# Tuning a nanobody against a Rozella allomycis endonuclease V domain protein

The target was an endonuclease V domain-containing protein from Rozella allomycis, and the sequence shown may be just one domain of it. The site was a largely helical surface bordered by loops and strands, mixing nonpolar patches with charged side chains. The binder was a 120-residue nanobody, numbered sequentially rather than by an antibody scheme. All structures and binding outcomes here are predictions, with no measured affinities behind them.

Target sequence: MSTVIAGFDTSFTSTKSIAAIVILEYPSFKVLYQNYLVYEQSMEYKAGFLGQKECPKYFSLLNSSPIKPDIIFVDGFGLLHPEKYGSATRLGTTVEIPTIGVAKNLMETVVSVSRDDLKSSQENMVYLPSSSTNEILGVAWRNPPKFSKYIYISIGWGLLLEECIDWTRKCCIHRIPEPIRLADLYSRSIAREIEA

Starting nanobody: DVQLVESGGGLVQPGGSLRLSCAASGDDFSYISVGWYRQAPGKQRELVATIFHDGIIYYADSVKGRFTISRDNAKNTVYLQMNSLRPEDTAVYYCNAISIKDPLYPERYWGQGTLVTVSS

Co-folded model of the target and the binder:
């Protein structure tokens, strides 16, 4: 049985932003569709809250897609966010498709676990309680010995946290889950063409 | 429970303008994002524009540059200014509210709809 998965990521030139969608089949990881949008760069991309203004571009890319995904991965946050409303959650609630946020960096002010705590940790999976409510917002997860750096998984919408973890692990041939990794590679290839 | 009241629909000639209103009551408007959807006869309901609780805006490509969405938080109301109307804009327009007071369990509400007819 195959599952249709979308991945979203944004790359940058000196002046432009490139939002990308990649739609692939699991478990084969065959790319079924991809597309991109180029737009004027937002200063927001520098602030660590990347993806809030990118979310309407992701919605446009999804809306123009001939294939409806079963699950969406967004390079960014779901509940691991000051308002529990990261770009993955905004997208998922708007389109009503199960959505997972996977980020390469942690917003330390949002959770009670610091980067120093994670750096010294012997655990491959660390649950991340909210600094304000103690509610679990997501997990830091890594897959040694191949990949020693954590990624940060959170619910976007429509899935239990354990389902988000399971899908992310299933899609990690590399450190970054394939839907996001392929969207990143695609958007960066477009960025290089534009800069040339 | 959020209640939504649409108004402002009507009959207009091509190239004309209309302003739709969606008044929300029954919850804290600061958690409310409002979208306008439309449904033409025999077609699927489609999202036209959204203004999120934090002011971020989306427009469908078919209306970009012609429609403007805005919110007045003091009046708990969202407006859709529709300019340069075309016959293909003819539809019943619905406002839809999403409350993200609890982001894990967002609540979605629909208005009853207001008819917009663009005809010569």
């Amino acid at each position: 049985m195959s599952t249709v998965i979308a991945g979203f990521d944004t790359s940058f030139t000196s002046t432009k932003s490139i939002a990308a969608i990649v739609i692939l089949e699991y478990p084969s990881f065959k790319v079924l569709y991809q597309n991109y949008l180029v737009y004027e760069q937002s200063m927001e991309y520098k602030a660590g809250f990347l993806g809030q203004k990118e979310c309407p571009k992701y919605f446009s890319l999804l809306n123009s897609s001939p294939i409806k995904p079963d699950i969406i991965f967004v390079d960014g946050f779901g509940l691991l966010h000051p308002e529990k409303y990261g770009s993955a959650t905004r997208l998922g609630t708007t389109v009503e498709i199960p959505t997972i946020g996977v980020a390469k960096n942690l917003m330390e002010t949002v959770v009670s676990v610091s980067r120093d705590d994670l750096k010294s940790s012997q655990e491959n999976m660390v649950y991340l309680p909210s600094s304000s409510t103690n509610e679990i917002l997501g997990v830091a997860w890594r897959n040694p010995p191949k990949f020693s750096k954590y990624i940060y998984i959170s619910i976007g919408w429509g899935l239990l946290l354990e389902e988000c973890i399971d899908w992310t692990r299933k899609c990690c041939i590399h450190r970054i889950p394939e839907p996001i990794r392929l969207a990143d590679l695609y958007s960066r290839s477009i960025a290089r063409e534009i800069e040339a | 429970d959020v209640q939504l009241v649409e108004s402002g629909g009507g009959l207009v000639q091509p190239g004309g303008s209309l302003r739709l209103s969606c008044a929300a009551s029954g919850d804290d408007f600061s958690y409310i994002s409002v979208g306008w959807y439309r449904q033409a006869p025999g077609k699927q309901r489609e999202l036209v524009a959204t203004i999120f609780h934090d002011g971020i805006i989306y427009y469908a490509d078919s209306v970009k540059g012609r429609f403007t969405i805005s919110r007045d938080n003091a009046k708990n109301t969202v407006y859709l200014q529709m300019n340069s109307l075309r016959p293909e804009d003819t539809a019943v327009y619905y406002c839809n509210a999403i409350s993200i007071k609890d982001p894990l369990y967002p609540e979605r509400y629909w208005g009853q709809g207001t008819l917009v007819t663009v005809s010569s």

At the start, the nanobody's CDR2 lay across the target's helical residues Gln52, Pro56, Phe59 and Arg90, with binder His53 against Tyr85 in a target loop. CDR3 also met Tyr85, along with target Leu79, Lys84, Thr93, Glu96, Ile155 and Trp157. Each step was built on and compared with the baseline, the best design up to that point.

## 1. Y58L + L104R

Binder Tyr58, in CDR2, rested against target Pro56 and Phe59, while Leu104, in CDR3, touched target Leu79 and Ile155. Predicted affinity rose, and the pair entered the baseline.

Leu58 kept the tyrosine's nonpolar partners. Arg104 left Ile155 but stayed against Leu79 and formed a salt bridge with target Glu135. Arginine plausibly suited this spot because its hydrocarbon stem can cover a leucine while its charged tip reaches an acid, though neither substitution was tested alone.

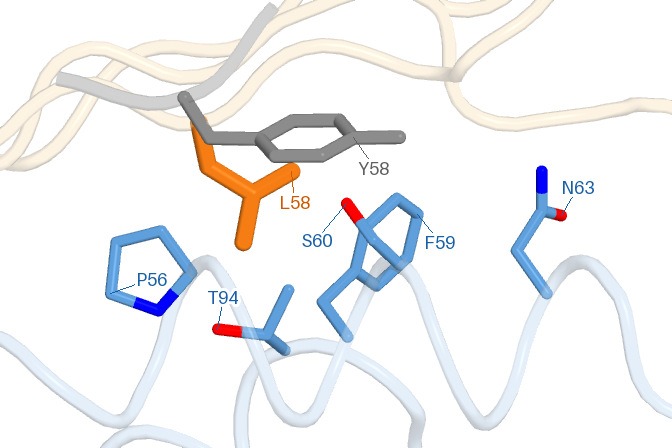
Y58L is shown near target Pro56, Phe59 and Ser60, with the old side chain gray, the new one orange and target residues blue. Only one of the repeated predictions is pictured each time, with dashes for its possible hydrogen bonds; a bond that most other predictions lack is treated as absent in the text.

## 2. D54S + I56V

In CDR2, Asp54 formed a salt bridge with target Arg90, and Ile56 nestled against target Gln52, Pro56 and Arg90. Computed binding went down sharply, and the baseline stood.

The variant had no reliable docked position. Serine cannot supply the negative charge and valine offers less surface than isoleucine, so either could have loosened the hold around Arg90.

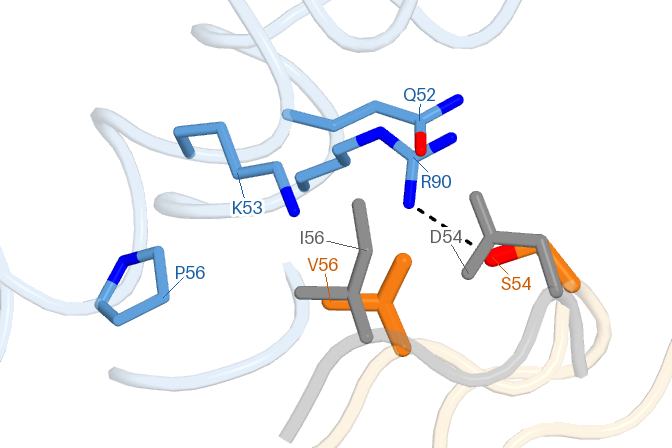
D54S + I56V is shown with target Gln52, Lys53, Pro56 and Arg90.

## 3. Y59M + I98D + P106E

Binder Tyr59, in CDR2, grazed target Phe59 and Ser60. In CDR3, Ile98 brushed target Thr93 and Pro106 sat against it. The predicted effect was strongly negative, so all three were discarded.

No trustworthy complex emerged. Two acids near Thr93 might have been costly to bury, and losing proline might have made the loop floppier, but the causes could not be separated.

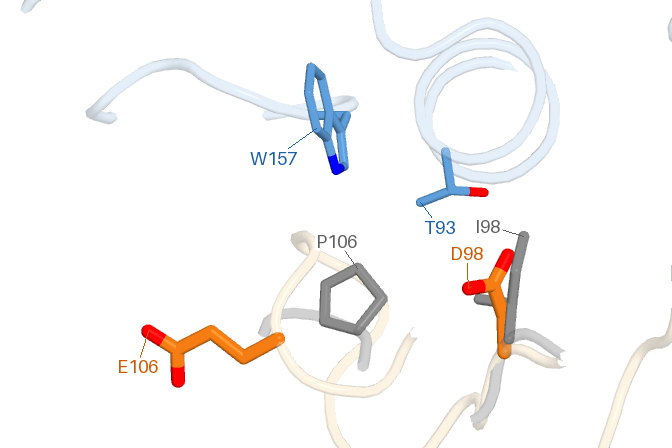
P106E and I98D are shown near target Thr93 and Trp157, with the variant laid onto the earlier design's pose.

## 4. F52Y + R104W

Phe52, in CDR2, leaned on target Arg90, and Arg104 covered target Leu79 while pairing with Glu135. The modelled interface deteriorated, and neither substitution was kept.

Tyr52 stayed on Arg90 and added a hydrogen bond to target Thr94. Trp104 touched Leu79, Glu135, Ile136 and Leu137 and hydrogen-bonded to Glu135, while binder Ile98 settled against Thr93. The extra contacts may not have repaid the lost salt bridge, although the tyrosine could also have contributed to the decline.

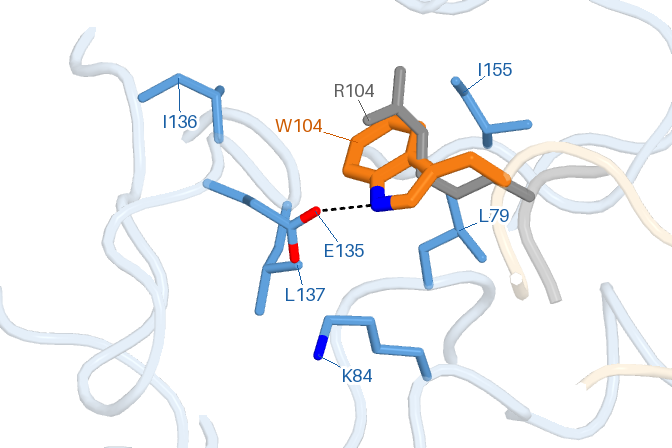
R104W is shown among target Leu79, Glu135, Ile136 and Leu137.

## 5. F52M + R108H

Phe52 lay against target Arg90. Arg108, in CDR3, hydrogen-bonded to the backbone of target Thr93 and made a salt bridge with Glu96. Predicted affinity fell steeply, leaving the baseline in place.

The nanobody could not be placed with confidence. Histidine is shorter than arginine and mostly neutral, so it probably could not maintain the bridge. Methionine also removed the flat ring beside Arg90.

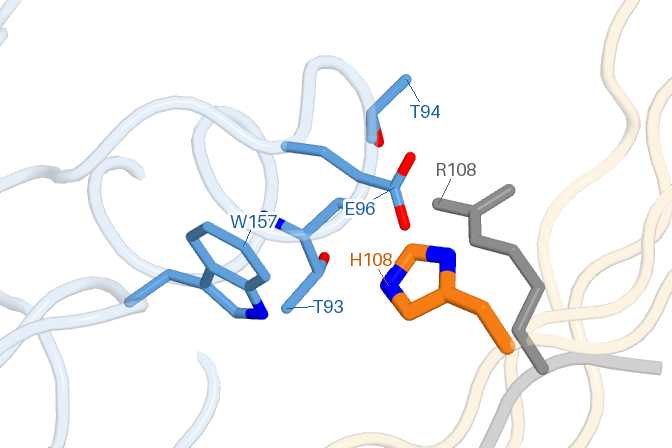
R108H is shown with target Thr93, Thr94, Glu96 and Trp157.

## 6. I57F + I98G

Both residues were marginal contacts: CDR2's Ile57 skimmed target Pro56, and CDR3's Ile98 skimmed Thr93. Computed binding dropped a long way, and the pair was set aside.

The binding position became uncertain, which such light contacts did not explain. One possibility is that glycine removed support at the base of CDR3.

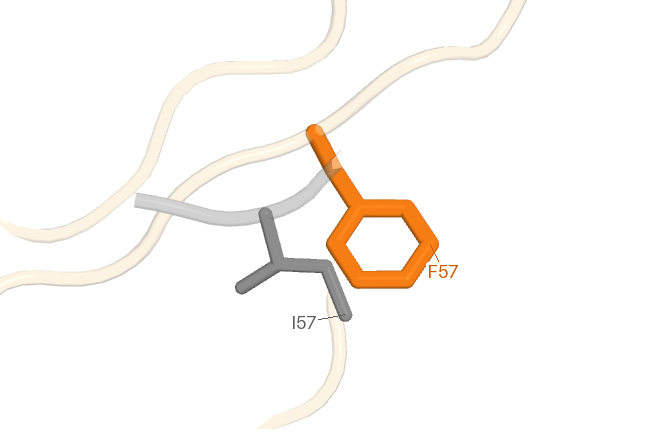
I57F is shown with no target residue close enough to be drawn.

## 7. K101S

Lys101, in CDR3, had no stable contact with the target. The modelled interface deteriorated severely, and lysine was retained.

Ser101 made no steady contact either, but the interface shifted. Binder Tyr37, Arg45 and Phe52 gained contacts with target Thr94, Glu96 and Tyr85, respectively. Meanwhile binder Pro103 lost Lys84, Arg104 lost Leu79 and Pro106 lost Thr93. This suggested that the lysine helped position CDR3 indirectly.

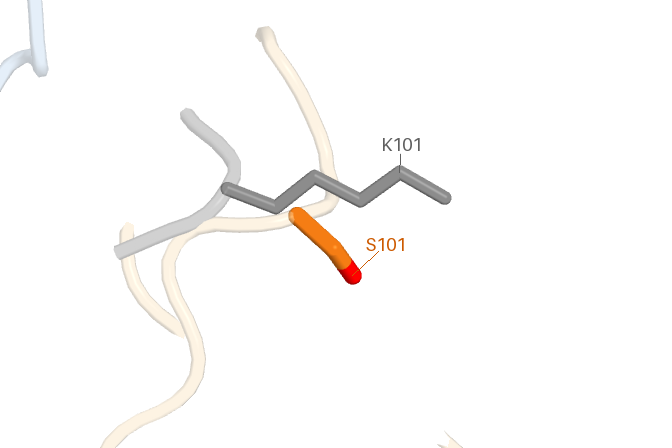
K101S is shown with the old binder laid onto the new pose and no target residue near enough to draw.

## 8. I56F + L58D + R104F

Binder Ile56 contacted target Gln52, Pro56 and Arg90, Leu58 covered Pro56 and Phe59, and Arg104 spanned Leu79 and Glu135. The predicted effect was heavily negative, and the baseline was unchanged.

No convincing arrangement was found. The variant put a bulky ring at 56, set a charge against a nonpolar patch and removed a salt bridge, and any of these might have been responsible.

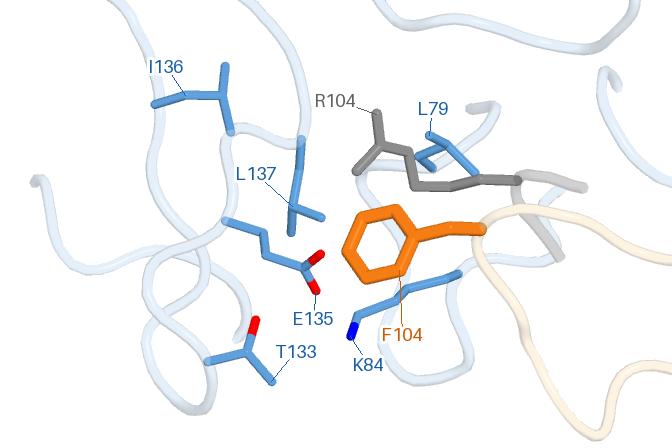
R104F is shown with target Leu79, Lys84, Glu135 and Ile136.

## 9. I32L + I56L + I57W

Ile32, in CDR1, had no lasting target contact. Ile56 met target Gln52, Pro56 and Arg90, and Ile57 only grazed Pro56. The modelled interface improved, and all three substitutions were carried forward.

Each new residue kept its predecessor's pattern of contact, while binder Asp61, in the framework, gained a backbone hydrogen bond to target Asn63. Leucine's different branching may have seated CDR2 better, but no single substitution could be credited.

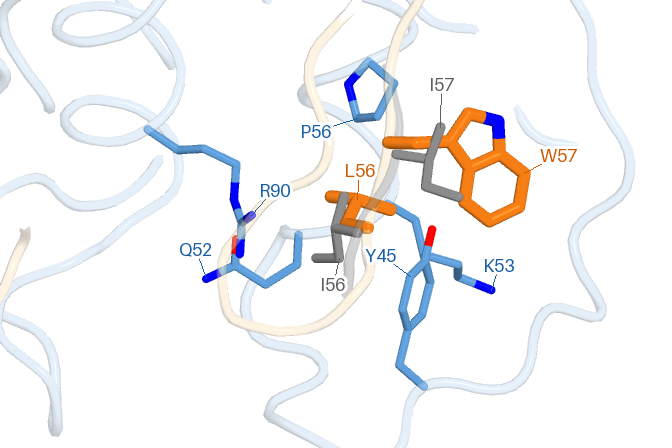
I56L and I57W are shown with target Tyr45, Gln52, Pro56 and Arg90.

## 10. L58S + R108Y

Leu58 covered target Pro56 and Phe59, and Arg108 held the Thr93 backbone and the charge of Glu96. Predicted affinity fell greatly, so the baseline stayed.

Ser58 kept both neighbors and hydrogen-bonded to the Pro56 backbone and to Ser60. Tyr108 preserved the Thr93 bond and still touched Glu96, but without a salt bridge. Despite some new contacts elsewhere, binder Leu56 left Arg90, and binder Asp61 and Lys64 lost their bonds to target Asn63 and Ser60. The added hydrogen bonds apparently did not make up for less nonpolar bulk, the missing charge, or both.

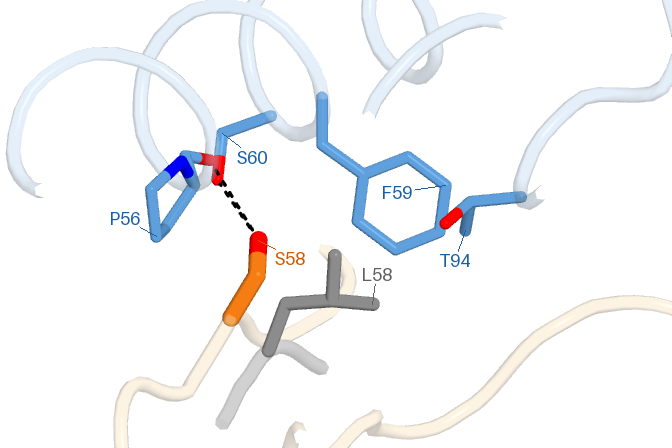
L58S is shown beside target Pro56, Phe59, Ser60 and Thr94.

## 11. V34I

Val34, in CDR1, did not consistently touch the target. Computed binding was essentially unchanged, and valine remained.

Ile34 also stayed out of the interface, and the nanobody seemed to absorb the extra carbon without consequence.

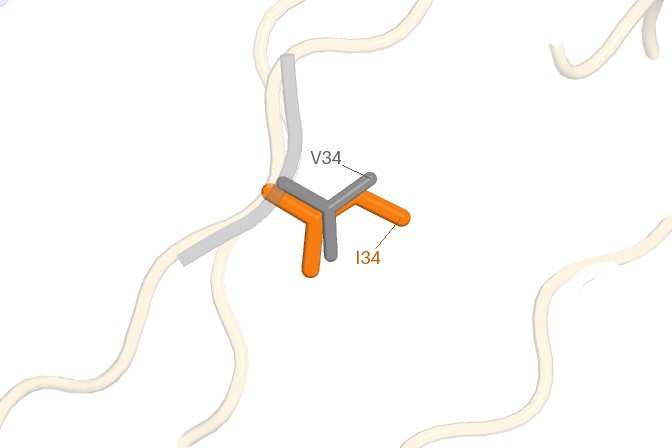
V34I is shown with no target residue within drawing range.

## 12. W57T

Trp57 made only glancing contact with target Pro56. The predicted effect was neutral, and the baseline kept tryptophan.

Thr57 brushed Pro56 just as lightly. Since a much smaller residue served about equally, the large ring probably did not drive the gain in step 9.

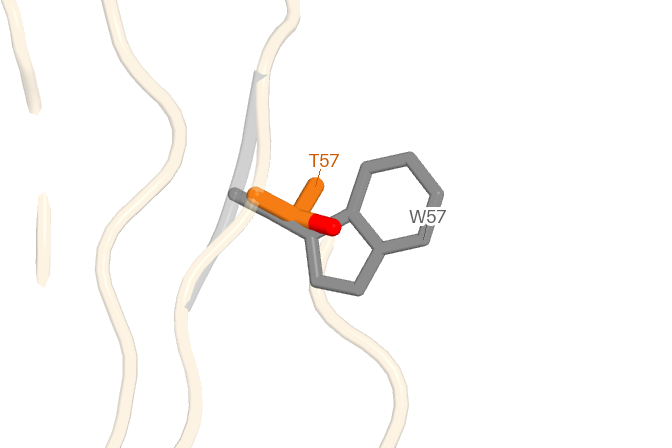
W57T is shown without target residues, as none lies close enough.

## 13. L56M + I98L

Leu56 sat against target Gln52, Pro56 and Arg90, while Ile98 lightly touched Thr93. Predicted affinity held about level, and the pair was not adopted.

Met56 additionally reached target Tyr45 and Phe49, and Leu98 pressed more firmly on Thr93. However, binder Pro106 lost Thr93 and Asp61 lost its bond to Asn63, so gains and losses may have canceled.

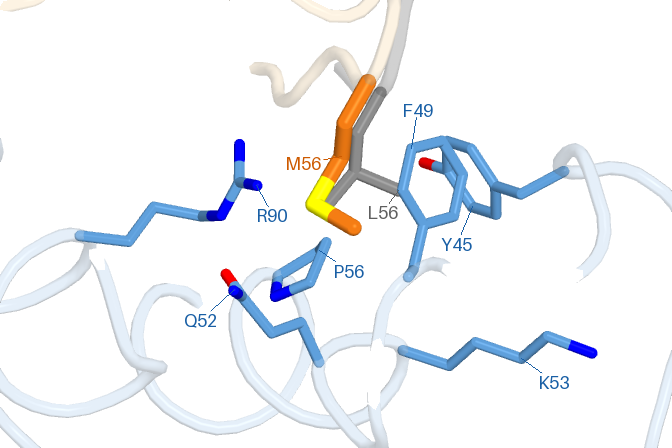
L56M is shown among target Tyr45, Phe49, Gln52, Pro56 and Arg90.

## 14. D102N

Asp102, in CDR3, had no steady partner on the target. Computed binding went up, and the variant became the baseline.

Asn102 had no partner either, but binder Tyr37, in the framework, gained a hydrogen bond to the backbone of target Thr94. Removing a negative charge may have altered the loop's shape or eased repulsion from the site's glutamates, though the contacts did not establish why.

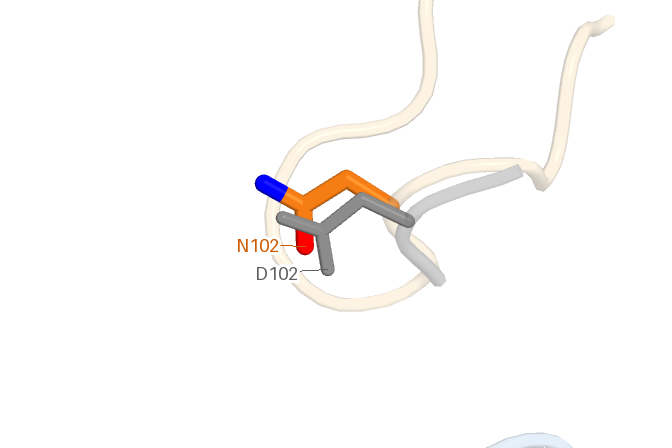
D102N is shown with no target residue close enough to appear.

## 15. L58H

Leu58 rested on target Pro56 and Phe59. The modelled interface deteriorated drastically, and leucine was kept.

His58 retained both contacts and hydrogen-bonded to the Pro56 backbone. Binder Phe52, Pro106 and Arg108 gained contacts, but framework Leu47 lost target Phe59, and Asp61 and Lys64 lost their hydrogen bonds. As with serine, a polar group here may have displaced the neighboring framework, and this time the substitution acted alone.

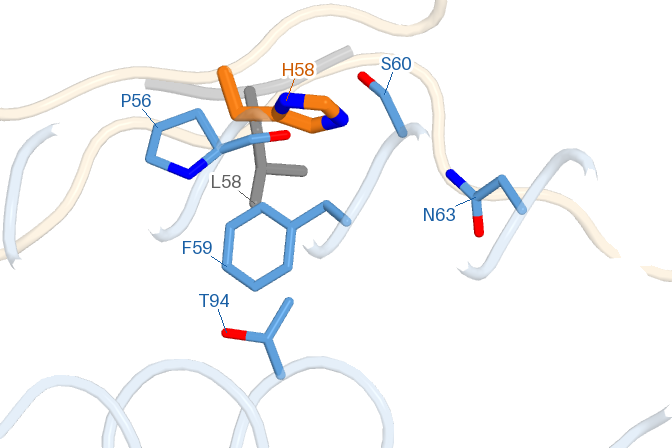
L58H is shown with target Pro56, Phe59, Ser60 and Asn63.

## The resulting design

The best design came from step 14 and carried I32L + I56L + I57W + Y58L + D102N + L104R. Its predicted binding was far better than the starting nanobody's, and its interface was modelled with confidence.

Final nanobody: DVQLVESGGGLVQPGGSLRLSCAASGDDFSYLSVGWYRQAPGKQRELVATIFHDGLWLYADSVKGRFTISRDNAKNTVYLQMNSLRPEDTAVYYCNAISIKNPRYPERYWGQGTLVTVSS

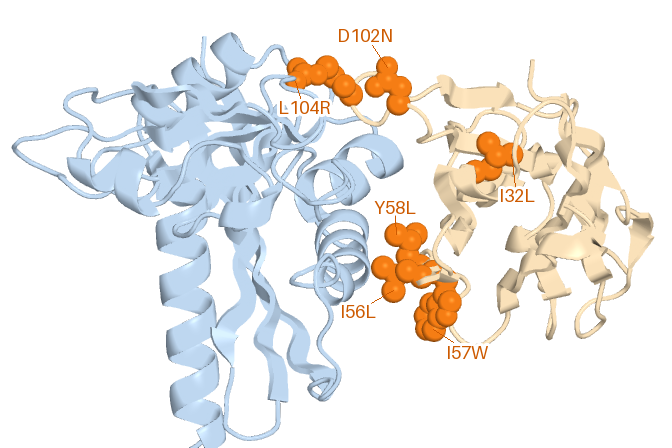
The whole final complex is shown with the target pale blue, the binder pale orange and side chains that differ from the start as orange spheres.

## What this target wants

The predictions favored nonpolar cover for target Pro56 and Phe59, supplied by binder Leu56, Leu58 and Leu47. They also favored complementary charges: binder Asp54, supported by Phe52, at target Arg90, Arg104 at Glu135, and Arg108 at Glu96. Every variant that removed one of these salt bridges fared worse, though always alongside other substitutions.

In the final model, binder His53 and Ile100 covered target Tyr85, Pro103 met Lys84, and Pro106 met Thr93. Framework Tyr37, Asp61 and Lys64 added hydrogen bonds. Away from direct contact, lysine was preferred over serine at binder position 101 and asparagine over aspartate at 102, while 34 and 57 allowed some variation.

The predictions argued against histidine at binder position 58 and, less cleanly, against serine or aspartate there, aromatics at 104, and glycine or aspartate at 98. Above all, they did not favor trading a salt bridge or snug nonpolar cover for extra hydrogen bonds.